Designing a nanobody against liver-type fatty acid-binding protein

A site built to hold greasy molecules poses a mixed chemical problem. In liver-type fatty acid-binding protein, from jawed vertebrates, aromatic and aliphatic side chains lie among polar and charged ones, spread over helices, strands and loops. A binder has to cover the oily surfaces without burying polar groups that find no partner.

The target sequence is: MAFAGRWEVESQEGYDEFCKGIGIPADVIEKGRDFKMITEVTQNGDDFTWTQVYPTLKVSNKFTIGKESDMETIGGKKFKATVNMEGGKMTVSFPNYFQTNEISGGKLIEVSKLTEAKVSKKI

The starting binder is a 120-residue nanobody: EVQLVESGGGVVQPGGSLRLSCAASGFTFLDLYSYWYRQAAGIERELIARIDLYGDTYYVDSVKGRFTISRDNSENTMYLQMNSLRAEDTGLYYCAKLDRFFGGTLLAIWGQGTLVTVSS

Computed backbone of the complex, before any changes:
Amino acid sequence: MAFAGRWEVESQEGYDEFCKGIGIPADVIEKGRDFKMITEVTQNGDDFTWTQVYPTLKVSNKFTIGKESDMETIGGKKFKATVNMEGGKMTVSFPNYFQTNEISGGKLIEVSKLTEAKVSKKI
Amino acid sequence: EVQLVESGGGVVQPGGSLRLSCAASGFTFLDLYSYWYRQAAGIERELIARIDLYGDTYYVDSVKGRFTISRDNSENTMYLQMNSLRAEDTGLYYCAKLDRFFGGTLLAIWGQGTLVTVSS
């Protein structure tokens, strides 16, 4: 409903600091930002299909709010997680990872580990 | 679960060549950015090369013109062709990749490394 649509990343924060922490030089970090990712969301009540689309690759995660679901990272790591919703804010966590998604000002705000954020406009 | 395995290291004379391989096992594919790092004794790991989904490459100056990174997505394998090897290139070579969930960046995935020794 509120999340449904196609979302294009317009800004990203925290990525540089993560990359610096694993020894990637600043000029390499700058060239490596992912400005072409599209997020496609379909929503029917509490049932979601949440897809990250890159030019040659996409990964979809299907889940129902409050129910444990099979999840996959873009790199192919498989795990189980429950996505919850509180006040229009979607949350998901598992060991050493926490993410929230919300709509604010007509934009999709994704915050990961409270240190990395992506802001996307609807297209 | 994704695992990265490097191979192709060995002992070679200065001026020689080696080709390193990084095979991914499990269900994964190389993500948006794949990397080669090296670590000499007593020194922190240094990035030496990167390749992205489009085939765009980056090299640090010390290897530019001598090393070539490439990948074969049908074999789920990344390569580092190393030519004109020097004693300074001696070290443990790692491949690495970033991972993502819901677009958020996860920890880098590292291989165990393959040893390259350049000695006269």

Every structure and outcome here is a computed prediction, and none has been tested in the laboratory. Numbering runs sequentially along each chain and follows no antibody scheme. Target residues are labelled as such, and all others belong to the binder, whose three variable loops are CDR1, CDR2 and CDR3. Each mutant is made from, and compared with, the best design so far, called the baseline.

The first mutant combines R100L and T105Y in CDR3. The starting nanobody has no reliable placement on the target, so neither old residue can be assigned contacts. The pair is predicted to diminish binding. The mutant's placement is also uncertain, leaving no structural explanation.

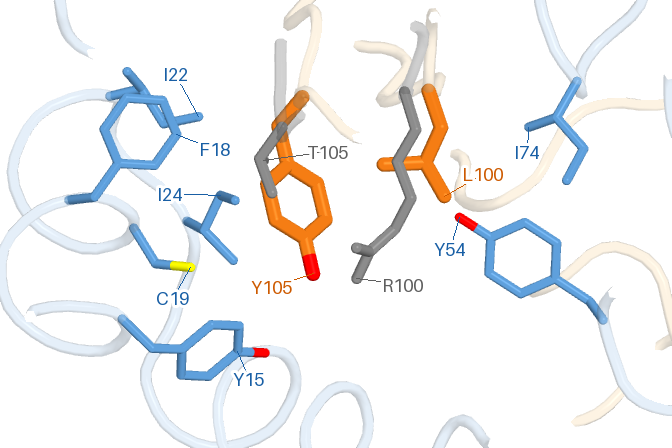
R100L and T105Y near target Y15, F18, Y54 and I74, with old side chains gray, new ones orange and target residues blue. Here and below, any dashes link polar atoms that lie close in one sampled model; a bond that most other predictions lack is treated as absent in the text.

Next, T105Y is paired with F101Y, which adds a hydroxyl to a CDR3 ring whose partners are unknown. This is expected to hurt. No dependable complex emerges, and although both mutants so far share T105Y, neither tests it alone.

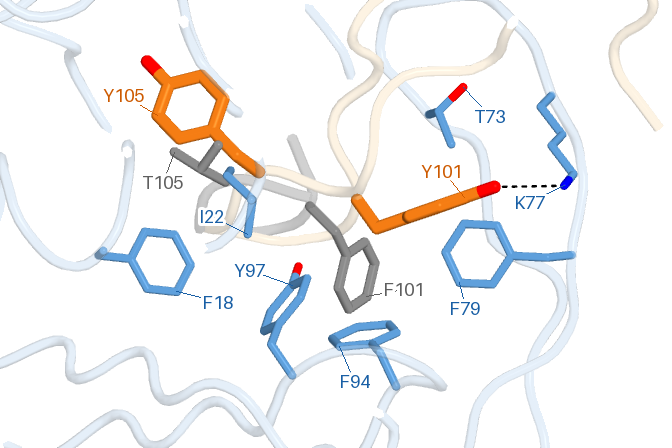
F101Y and T105Y beside target F18, I22, F79 and F94.

Y33L removes a ring from CDR1 while F101W enlarges one in CDR3, again with no established contacts to lose. Predicted binding diminishes. The docking remains unsettled, and the two effects cannot be separated.

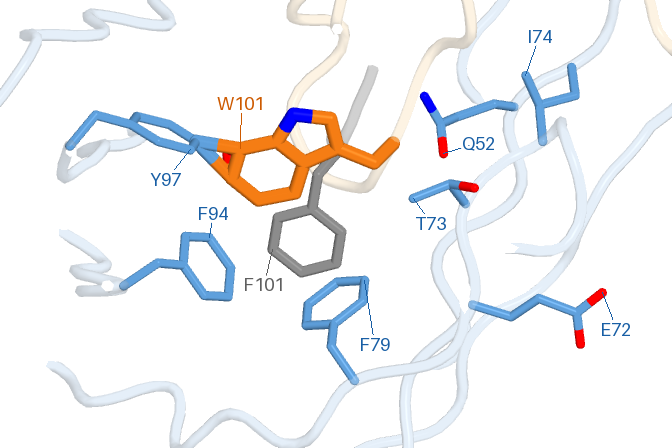
F101W among target T73, F79, F94 and Y97.

T28I replaces a CDR1 threonine, also without known partners, with a nonpolar branched residue. Binding is expected to stay about the same. The isoleucine has no trustworthy contacts either, and the starting design remains the baseline.

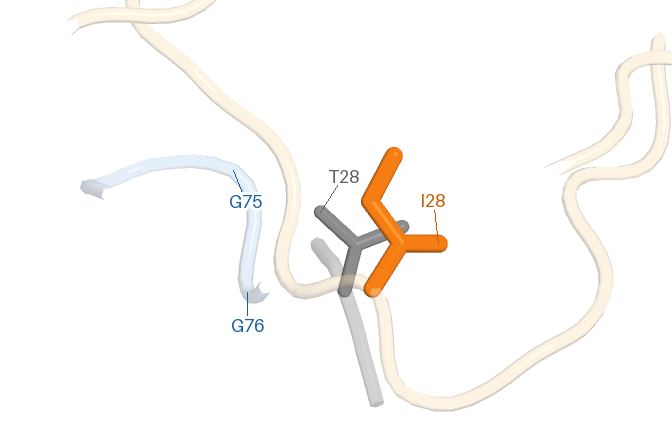
T28I with target G75 and G76.

R100L returns alongside F102Y, removing a charge and adding a hydroxyl in the still unplaced CDR3. Together they are expected to hurt, and the modelled complex is too uncertain to say why.

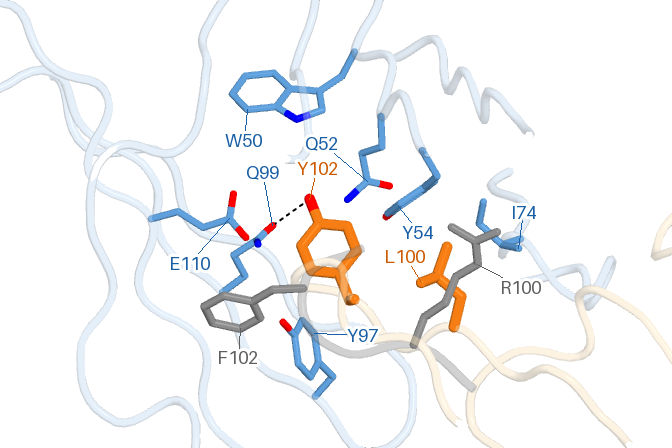
R100L and F102Y near target W50, Y54, I74 and Q99, with the old binder laid onto the new pose.

T105V exchanges the hydroxyl of a CDR3 threonine, whose contacts are undefined, for a methyl group. This is predicted to boost binding, and the mutant becomes the baseline. The nanobody now has a credible placement, with V105 resting against target helix residues Y15 and F18 and its backbone hydrogen bonding to target E116. Valine has nearly the shape of threonine, so the gain probably comes from offering those rings a wholly nonpolar surface.

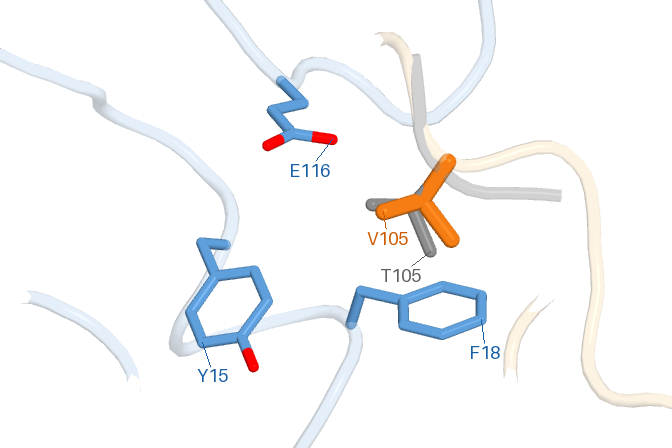
T105V with target Y15, F18 and E116.

D99R and G103N alter two CDR3 residues whose roles can now be seen. D99 touches and hydrogen bonds to target T73, and also bonds to the backbone of target G75. The G103 backbone bonds to target Q52 and K118. The mutant is expected to hurt greatly, and it loses the defined placement. Reversing a charge or crowding a glycine position could each be responsible.

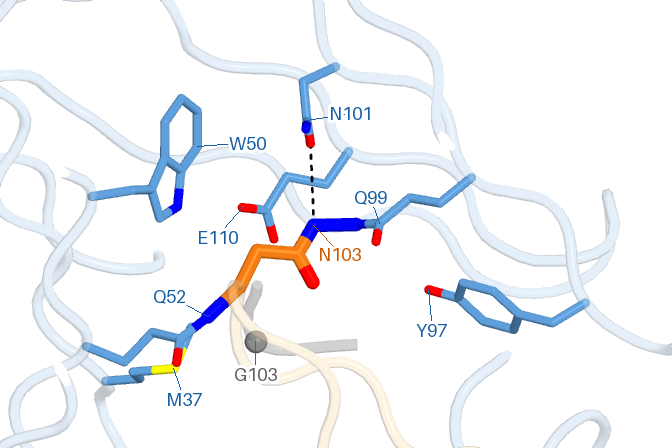
G103N near target M37, W50, Q52 and Q99.

F102V shrinks a CDR3 ring that nestles against target W50, F63, V92 and Q99. Predicted binding diminishes sharply, and the complex becomes uncertain. Valine is still hydrophobic, but it is probably too short, or branches too near the backbone, to fill this space.

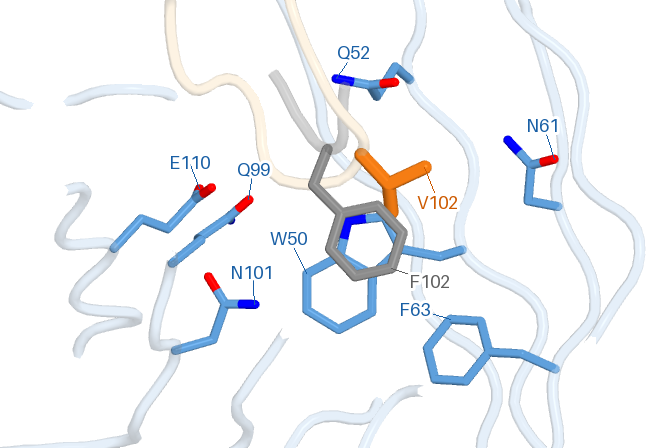
F102V among target W50, N61, F63 and Q99.

L32V shortens a CDR1 leucine lying against target Y54, while L106W enlarges a CDR3 leucine that meets target F94 and Y97. The combination is expected to hurt badly. Neither new residue can be placed reliably, so lost reach at 32 and crowding at 106 both remain possible causes.

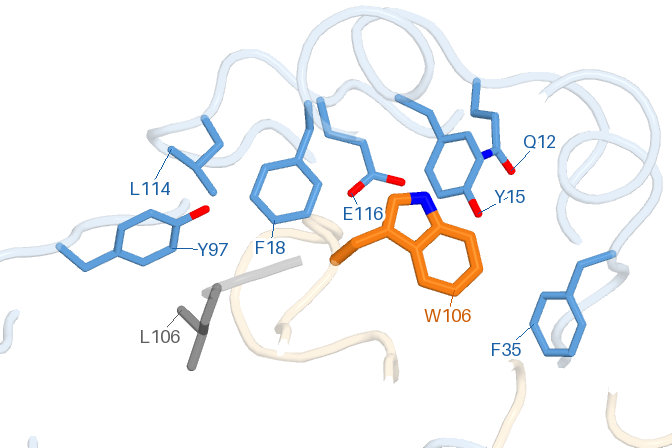
L106W near target Y15, F18, Y97 and L114, with the mutant laid onto the earlier design's pose.

R100G and F101V trim adjacent residues. R100 lies against target I74, shares a backbone hydrogen bond with it and forms a salt bridge to target E116. F101 sits among target M71, T73, F79, V92 and F94. Binding is predicted to diminish greatly, with no dependable docking left. Lost packing, lost charge and a floppier loop may all contribute.

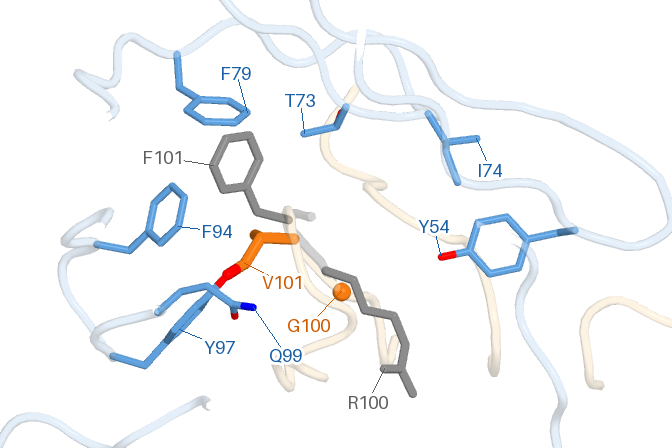
R100G and F101V with target T73, I74, F79 and F94.

Y58N replaces a CDR2 tyrosine that covers target P25 and V28, and V105W replaces the valine against target Y15 and F18. This pair is expected to hurt. The new contacts are unresolved. Every mutant with a large aromatic at 105 has fared worse, which suggests limited room, but each carries a second substitution.

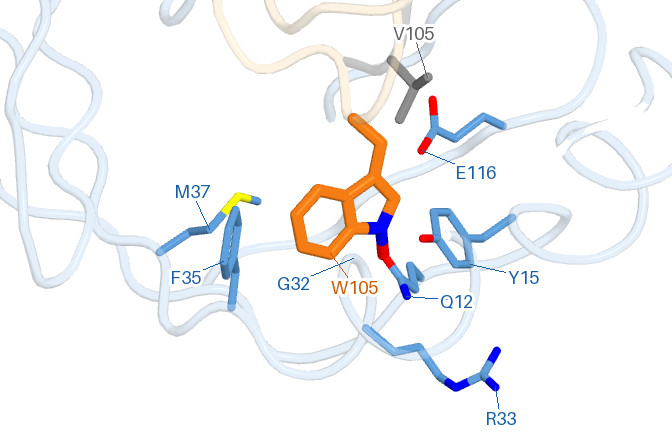
V105W near target Q12, Y15, F35 and E116.

R100L now appears alone. The arginine, besides engaging target I74 and E116, sits near the like charge of target K118. Replacing it is predicted to diminish binding steeply, and the nanobody no longer settles clearly on the target. Its long reach and salt bridge apparently outweigh any repulsion. R100L might therefore also account for the earlier losses in which it took part.

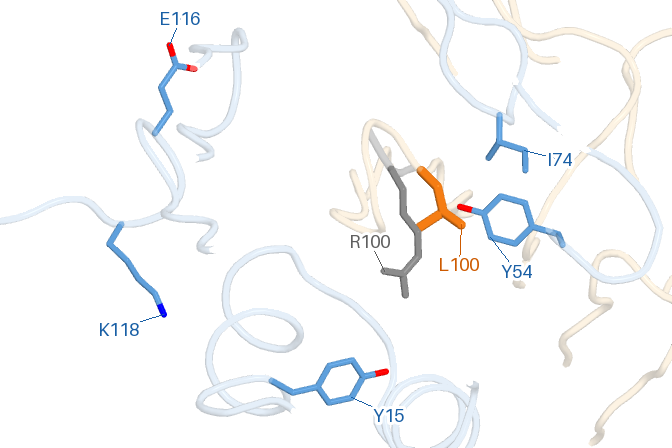
R100L with target I74, E116 and K118.

D99Q puts a longer, neutral amide in place of the aspartate that bonds to target T73 and G75. It is expected to hurt severely, and no reliable contacts remain. Glutamine can hydrogen bond too, so the site seems to need aspartate's short reach, its charge or both, a reading that also fits the mutant containing D99R.

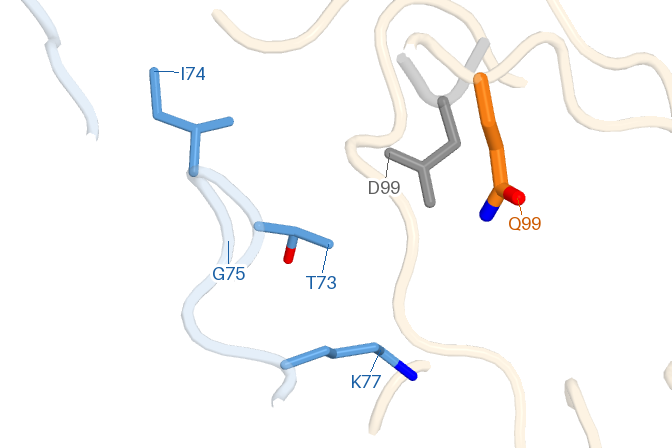
D99Q beside target T73, I74, G75 and K77.

R50F in CDR2 comes with L107E in CDR3. R50 leans on target V28 and hydrogen bonds to its backbone, whereas L107 only grazes target F18 and L114. The pair is expected to help, and both substitutions enter the baseline. F50 keeps the contact with target V28 without the hydrogen bond, E107 forms a salt bridge to target K77, and V105 now reaches target L114. Turning an underused leucine into a charge partner plausibly contributes, though neither substitution is isolated.

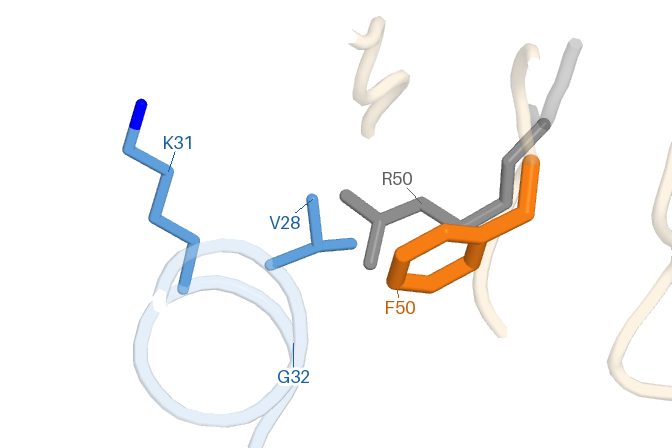
R50F with target V28, K31 and G32.

F27N changes a CDR1 residue with no steady target contact. Its companion, F102L, changes the ring that currently touches target W50, N61, F63, V92 and Q99, at a position whose backbone also bonds to target Q99. The mutant is predicted to boost binding and becomes the baseline. N27 merely brushes target L57, I74 and G75, while L102 meets target W50 and N61. The F101 backbone trades its hydrogen bond to target Y97 for one to target Q99, and E1 gains contact with target G76. Leucine may keep the reach that valine lacks while letting the loop resettle, but N27 may share the credit.

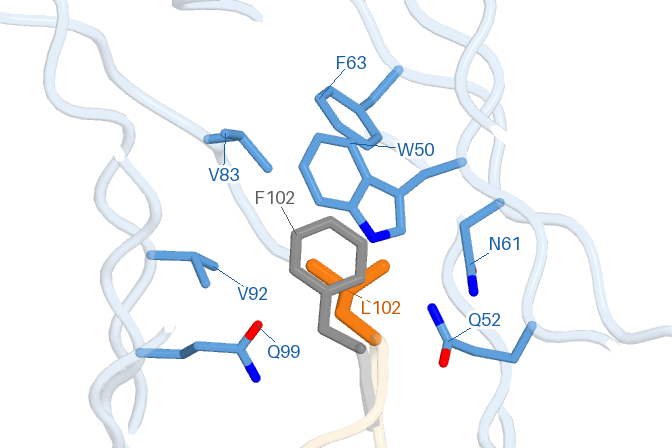
F102L among target W50, N61, F63, V92 and Q99.

Y35W enlarges a CDR1 tyrosine resting on target I24. The substitution is expected to hurt. Tryptophan contacts target I22 instead, and the binder's N-terminus shifts: V2 gives up its packing and backbone hydrogen bond with target G75 for contacts with target G76 and K77, and E1 leaves target G76. Although F101 gains contact with target T73, the larger ring seems to nudge the nanobody into a poorer fit.

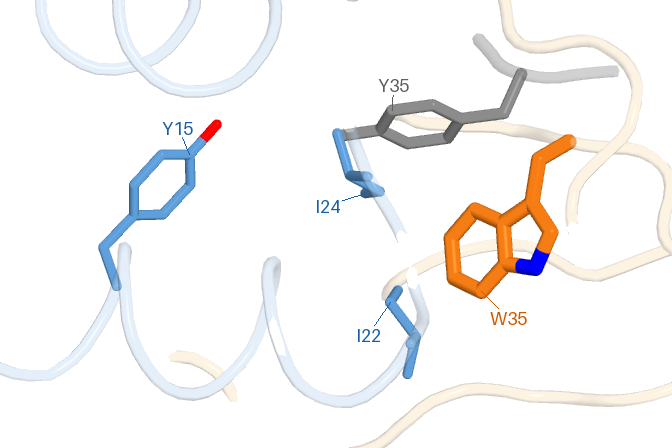
Y35W beside target Y15, I22 and I24.

F50R and L102F restore two original residues, replacing the phenylalanine on target V28 and the leucine on target W50 and N61. Predicted binding diminishes, so the baseline stands. R50 regains its hydrogen bond to the backbone of target V28, and F102 adds contacts with target F63 and Q99. However, E1 loses target G76, V105 loses target L114, and the F101 backbone loses its bond to target Q99. Local gains seem to be outweighed by losses elsewhere, and at least one of F50 and L102 appears useful.

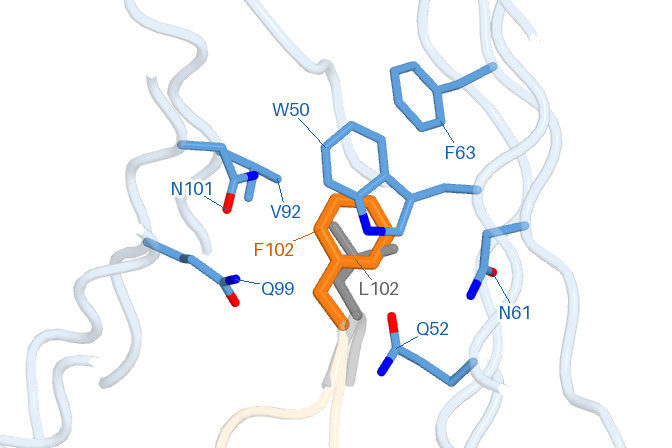
L102F among target W50, N61, F63 and Q99.

The best design carries F27N, R50F, F102L, T105V and L107E. It is predicted to bind far better than the start, with moderate confidence in the modelled interface.

Its sequence is: EVQLVESGGGVVQPGGSLRLSCAASGNTFLDLYSYWYRQAAGIERELIAFIDLYGDTYYVDSVKGRFTISRDNSENTMYLQMNSLRAEDTGLYYCAKLDRFLGGVLEAIWGQGTLVTVSS

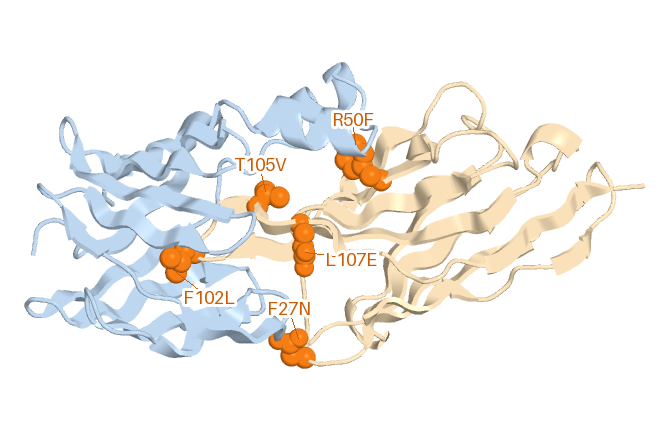
The whole final complex, with the target pale blue, the binder pale orange and side chains that differ from the start as orange spheres.

For this target, the predictions favor an interface led by a CDR3 with carefully sized hydrophobic residues. F101 sits among target M71, F79, V92, F94 and Y97, and L106 shares the last two. Position 102 suits leucine against target W50 and N61, while position 105 suits a small nonpolar valine against target F18 and L114.

They also favor specific polar partners around that core. Aspartate at 99 bonds to target T73 and G75. Arginine at 100 holds target I74 and finds an acidic partner, which in the final model is target D34. The G103 backbone bonds to target K118, and glutamate at 107 pairs with target K77. Outside CDR3, Y35 covers target I24, F50 and Y58 cover target V28, and the N-terminus lies along target G75 to K77.

The clearest things to avoid are giving up the charged residues at 99 and 100, shortening 102 to valine, and enlarging 35 to tryptophan. Bulky aromatics at 105 and 106 also look unfavorable, though that evidence comes only from paired substitutions.